Interviewer: Which surface of the target does the binder cover?

Designer: Mostly a set of strands, with neighbouring loops and a little helix, on a bacterial MJ1316 RNA cyclic group end recognition domain-containing protein. The binder is a nanobody. All structures and outcomes here are computed, not measured.

Interviewer: The target sequence is: MIPIHELLNRIRWDKTYGDAEFVIGYYDRLEDRVLRVSFRELFFPEENHFSFQLVDANGELHDIPYHRVREVFRNGKLIWHREQSC

The starting nanobody is: QVQLVESGGGLVQPGGSLRLSCAASGFIFSDSPFTWVRQAPGKGPEWIATILADGRTKYDDSTKGRFTISRDNAKNTLYLQMTSLKPEDTALYYCAKLRPIPGSPSLMVIEYRGPGTQVTVSS

Backbone model:
Amino acid sequence: MIPIHELLNRIRWDKTYGDAEFVIGYYDRLEDRVLRVSFRELFFPEENHFSFQLVDANGELHDIPYHRVREVFRNGKLIWHREQSC
Amino acid sequence: QVQLVESGGGLVQPGGSLRLSCAASGFIFSDSPFTWVRQAPGKGPEWIATILADGRTKYDDSTKGRFTISRDNAKNTLYLQMTSLKPEDTALYYCAKLRPIPGSPSLMVIEYRGPGTQVTVSS
């Protein structure tokens, strides 16, 4: 199974594979559940290969480590998944 | 119908100033938080600043003190005032409208973004 960072890099940089609708499900520690976000709505900082970014309600950047990713969908179809109970 | 259109970019000397504008239409401007983002060739996007609907602002450390985000709700326009420009500030600058993630009041994502305006800082 492909490591999550390799999958996300493929989505970012392979124009043929990445030309689709991707949804990422990640475990959010504050909400204590998996949240789903569209890949195109995310920030991927160049100097950080192990997280992506969202904006919090106070307007600050919020880093989500890749190890929190639980699922990835391509055009609505589950293409990547990890089992994680904690 | 949703539009964000940036303007005010151009060529400027190091140490110079520019004011970028982002004209918005097709949604309620005064209820929306916004961000400015820049992207240099061959690099990923870089977050500059966020302004909330209530006017609170947050800045990335690399441009803090040189760049100021502001909004004019009467004109449906977002601004980025840039001063003390450096060659490393050369990039495509775009504005983006944020929205909350459904089911999470604490996080936001980019909902709409403009095509951007080019800023080039060169002697």

With each chain numbered sequentially, how do they meet?

Designer: The binder's CDR3 loop covers target V37, L54 and V55, and its R99 forms a salt bridge with target E41. CDR2 meets target N58 to E60, while the framework rests against target F43.

Interviewer: With T50Y in CDR2 and I101G in CDR3, would the binder hold on more firmly?

Designer: No, less firmly, the prediction says. T50 hydrogen-bonds to the backbone of target G59, and I101 touches target V37 and L54. The variant cannot be placed reliably, and neither mutation can be blamed alone.

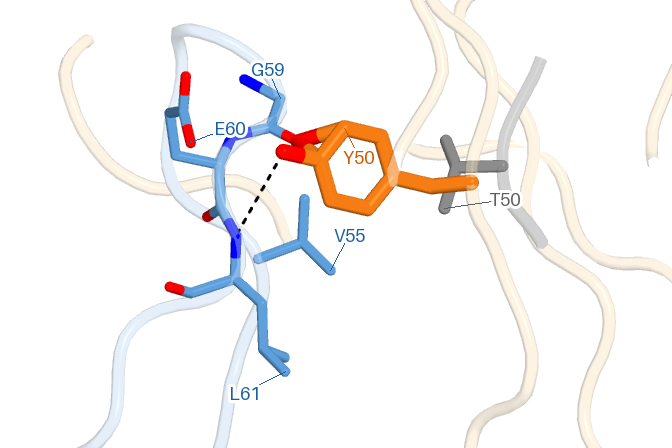
T50Y near target V55, G59, E60 and L61, with the old side chain gray, the new one orange and target residues blue. Each close-up shows one of several predicted models, with close polar atoms joined by dashes; the text counts only contacts that most of the models share.

Interviewer: In what direction, if any, would I101P move binding?

Designer: Sharply downward, as modelled, with no trustworthy bound arrangement. Proline may distort the loop while giving up isoleucine's hydrophobic contact with target V37 and L54.

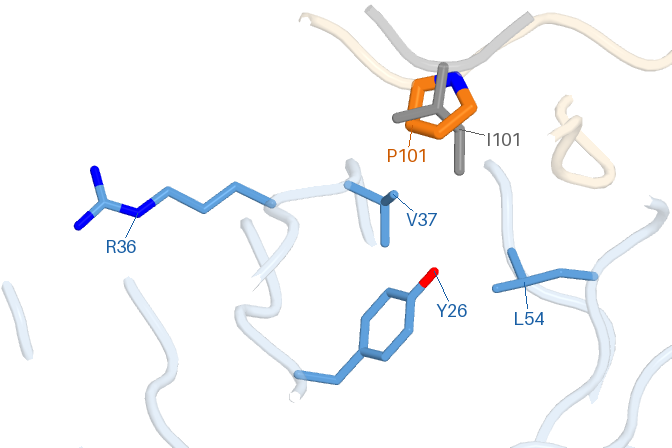
I101P beside target Y26, R36, V37 and L54.

Interviewer: Compare L52F in CDR2 with the running best: which binds more tightly?

Designer: The running best, by a wide predicted margin. L52 lies against target N58. A rigid ring may not fit beside that loop, though the variant's placement is too uncertain to tell.

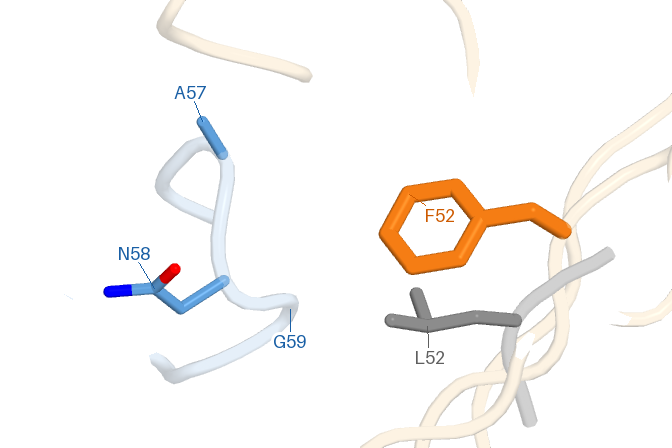
L52F beside target A57, N58 and G59.

Interviewer: If L107Y and I110V were made in CDR3, would binding suffer?

Designer: No, predicted binding improves, and both carry forward. Y107 keeps leucine's contacts with target L54, D56 and H62, reaches L35, and hydrogen-bonds to D28 and H62. V110 stays on target F43 and adds a backbone hydrogen bond with E41. Tyrosine seems suited to a hydrophobic patch with a polar rim, but either mutation could be responsible.

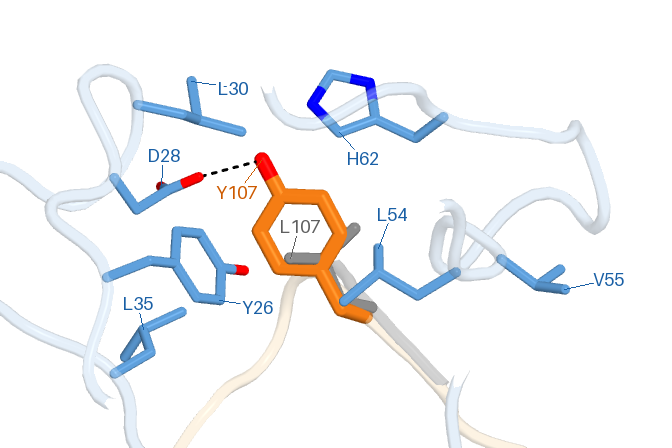
L107Y among target D28, L35, L54 and H62.

Interviewer: Could I101V with P105S, both in CDR3, cost some grip?

Designer: No, the modelled grip tightens, making this the running best. Isoleucine at this stage touches only target V37, whereas valine also meets L35. Proline merely grazes target E31, whereas S105 hydrogen-bonds to it through the backbone, although binder S104 and S106 lose their bonds to E31. Replacing proline frees a backbone NH, which may help, but the two mutations aren't separated.

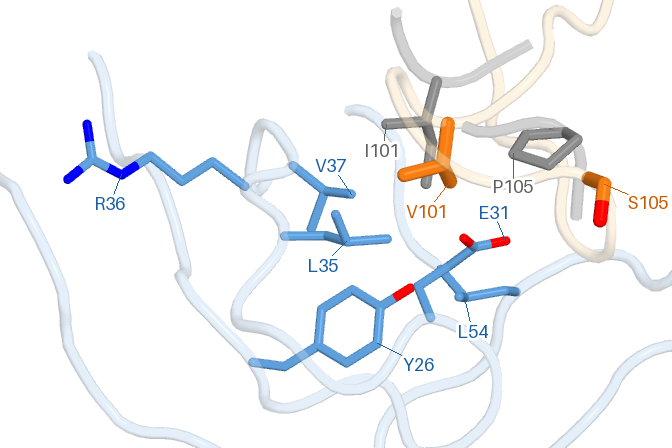
I101V and P105S with target E31, L35 and V37.

Interviewer: Would S104A, next door, make the hold firmer?

Designer: No, a weaker hold is expected. Alanine settles against target E31 and L35, which serine only brushes, but binder S105 loses its backbone bond to E31. The hydroxyl may help shape this turn.

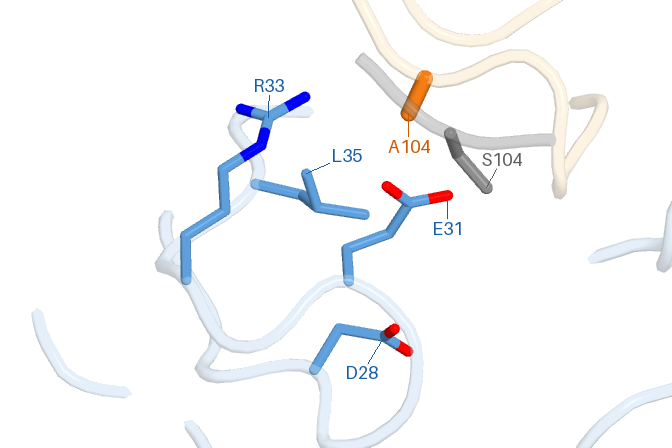
S104A near target D28, E31, R33 and L35.

Interviewer: Which way would R99Y with S105R move binding?

Designer: Far downward, in the prediction. Tyrosine loses the salt bridge to target E41 and finds no lasting contact, while R105 keeps the backbone bond to target E31. Binder L98 and M108 also lose their packing against target V55. The missing bridge is a plausible cause, though not isolated.

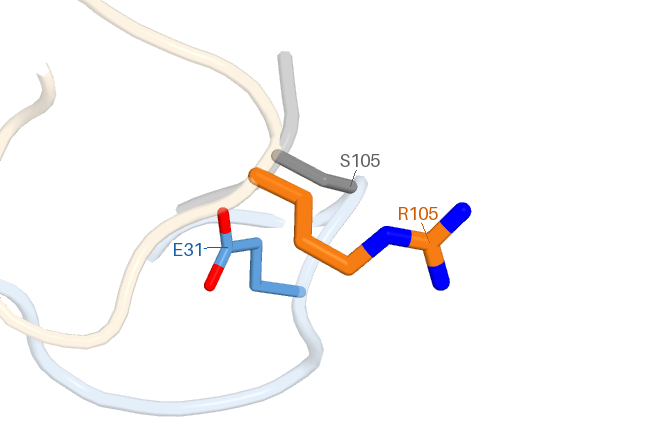
S105R beside target E31.

Interviewer: Which binds more tightly, the running best or a variant with R99F and V101Y?

Designer: The running best is predicted to, by far. Y101 keeps valine's contact with target V37 and hydrogen-bonds to the R36 backbone, but F99 has no stable partner. Again a large drop accompanies loss of the bridge to target E41, suggesting that the charge matters.

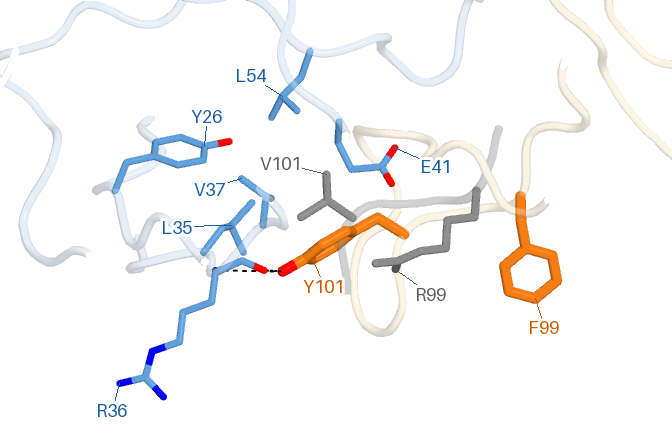
V101Y and R99F with target L35, R36, V37 and E41.

Interviewer: Would binding suffer with K58R in CDR2?

Designer: Yes, computed binding falls. Arginine keeps the positive charge and lysine's contacts with target N58 and G59, and adds E60. The contacts don't explain the loss.

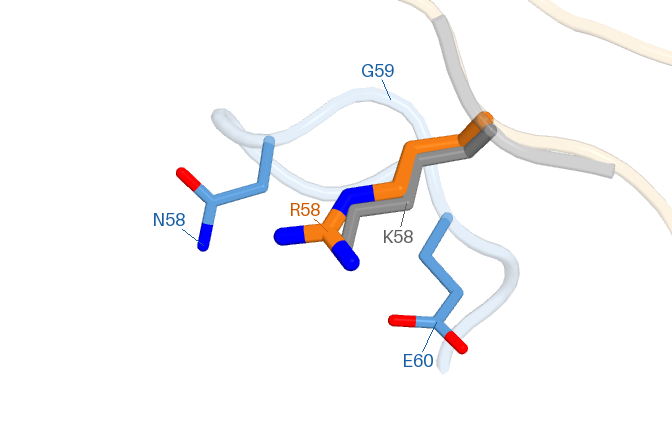
Binder K58R beside target N58, G59 and E60.

Interviewer: Could M108V in CDR3 cost some grip?

Designer: Yes, the predicted grip loosens greatly. M108 pairs its backbone with target V55 and also packs against it, while the variant has no dependable placement. Valine is shorter and branches near the backbone, so it may disturb both interactions.

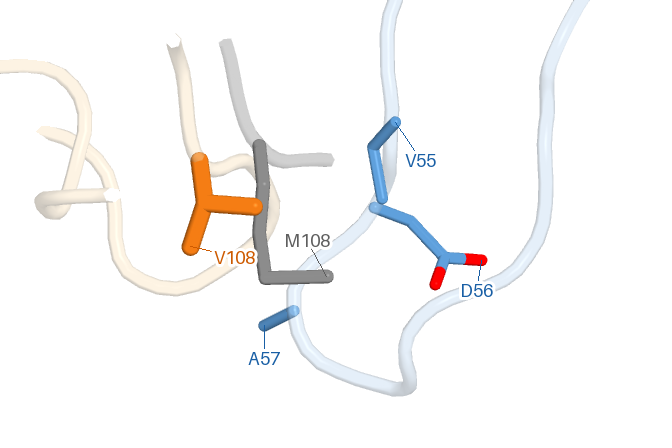
M108V beside target V55, D56 and A57.

Interviewer: Would L52F and M108V together hold on more firmly?

Designer: No, far less firmly, as modelled. The original residues meet target N58 and V55 respectively, and with both replaced no convincing complex emerges. Each mutation is damaging alone, and neither rescues the other.

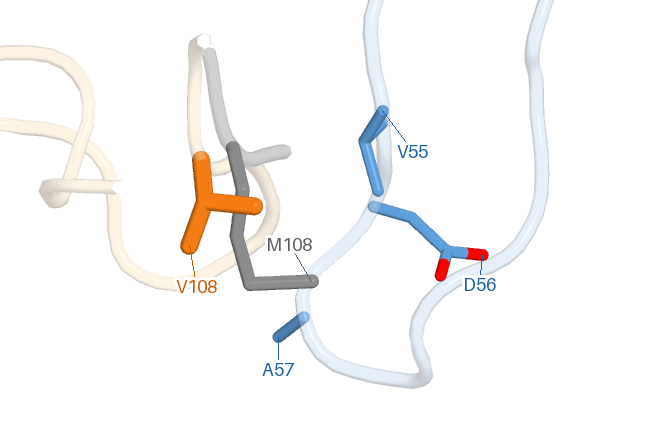
M108V, from the variant with L52F, near target V55, D56 and A57.

Interviewer: Where would S106Y with Y107L take binding?

Designer: Downward, by prediction. Y106 keeps serine's backbone bond with target A57, hydrogen-bonds to D28 and touches L30 and H62. But L107 gives up target I64 and the hydrogen bond to H62, and binder V110 loses its backbone bond with target E41. The new contacts apparently don't make up for those lost.

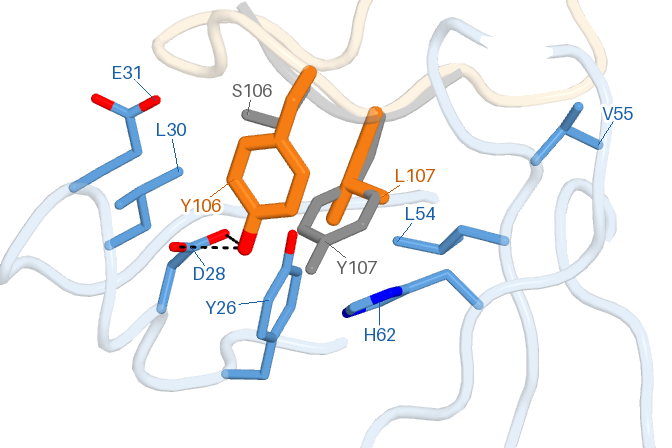
Y107L and S106Y among target D28, L30, L54 and H62.

Interviewer: Compare Y107L plus V110I with the running best: which is tighter?

Designer: Neither; the predictions look equivalent, so Y107 and V110 stay. Restoring the starting residues removes hydrogen bonds to target H62 and E41 but preserves packing on L54, D56, H62 and F43. The pair's earlier advantage may therefore depend on the surrounding loop, which has since changed at 101 and 105.

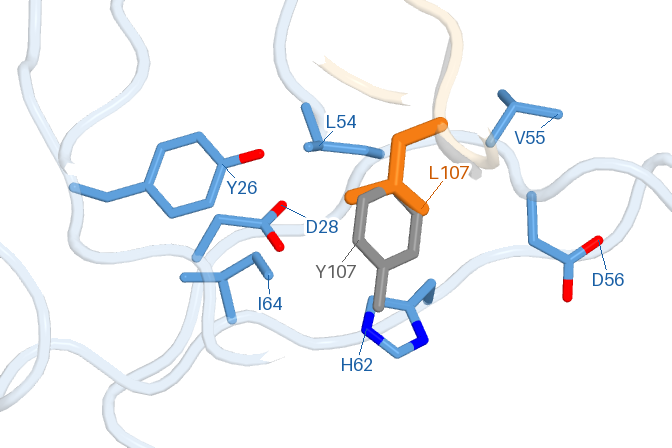
Y107L among target L54, D56, H62 and I64.

Interviewer: If V101Y and Y107R were made, would binding suffer?

Designer: Yes, it is expected to. Y101 keeps target L35 and V37 and adds a hydrogen bond to the R36 backbone. R107 forms a salt bridge with target D28 but leaves L54, D56, H62 and I64. Vacating that patch may cost more than the bridge returns, though the bulk of Y101 could also contribute.

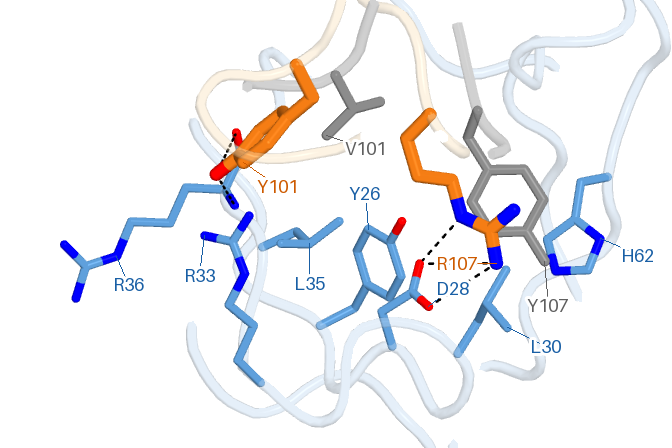
Y107R and V101Y with target D28, L35, R36 and H62.

Interviewer: Could P102E in CDR3 cost the binder some grip?

Designer: No, the computed grip tightens, and the mutation is kept. Proline only skims target L35 and R36, and glutamate only skims L35, so contacts offer no explanation. A freer backbone or distant attraction to target R36 is conceivable.

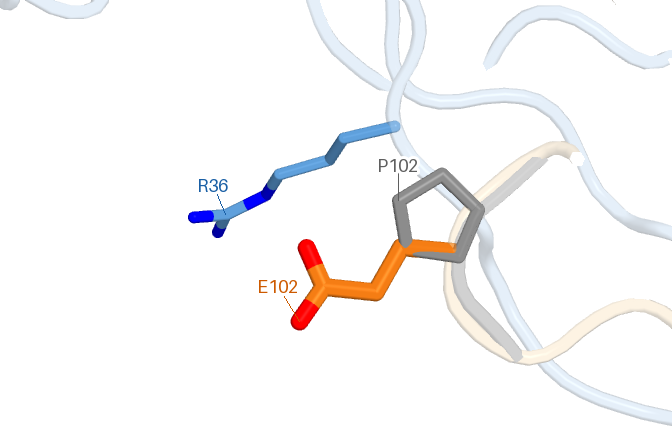
P102E near target R36.

Interviewer: Would S106H with M108V give a firmer hold?

Designer: No, a much weaker one is predicted. S106 and M108 make backbone bonds with target A57 and V55, and the variant's position on the target is uncertain. M108V does comparable harm alone, so this says little about histidine.

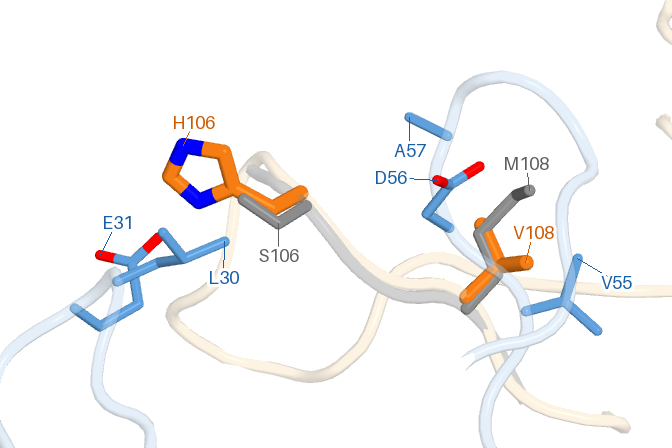
S106H and M108V near target L30, E31, V55 and A57.

Interviewer: Which design comes out best overall?

Designer: The one with I101V, P102E, P105S, L107Y and I110V. Its interface is confidently modelled, and its predicted binding is far better than the starting nanobody's. Its sequence is: QVQLVESGGGLVQPGGSLRLSCAASGFIFSDSPFTWVRQAPGKGPEWIATILADGRTKYDDSTKGRFTISRDNAKNTLYLQMTSLKPEDTALYYCAKLRPVEGSSSYMVVEYRGPGTQVTVSS

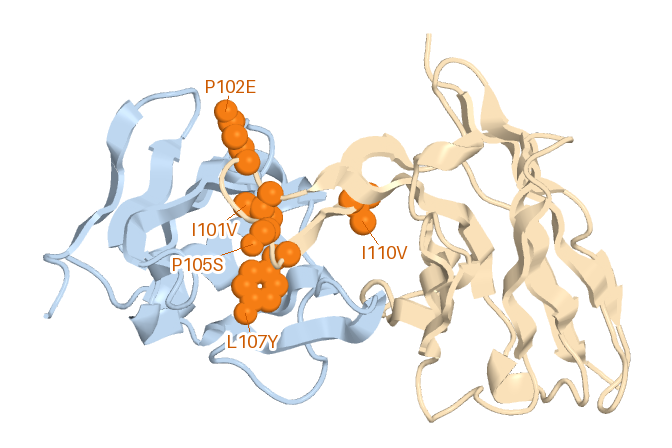
The whole final complex, with the target pale blue, the binder pale orange and side chains that differ from the start as orange spheres.

Interviewer: So what does this target want from a binder?

Designer: The predictions favor a CDR3 whose backbone pairs with the target's, joining binder 106, 108 and 110 to target A57, V55 and E41. They favor arginine at 99 for target E41, a branched hydrophobic residue at 101 for target V37, and methionine at 108 over target V55. Tyrosine or leucine at 107 covers target L54 and H62, and valine or isoleucine at 110 covers target F43. At the loop's tip they prefer E102 and S104, with S105 supported only alongside V101. Elsewhere, binder T50, L52 and K58 hold the target's N58 to E60 stretch, backed by framework V37 on target F43 and W47 on target L61.

They disfavor proline at 101, phenylalanine at 52, valine at 108 and, less certainly, aromatics at 99. Even the mild-looking S104A and K58R weaken predicted binding despite adding contacts.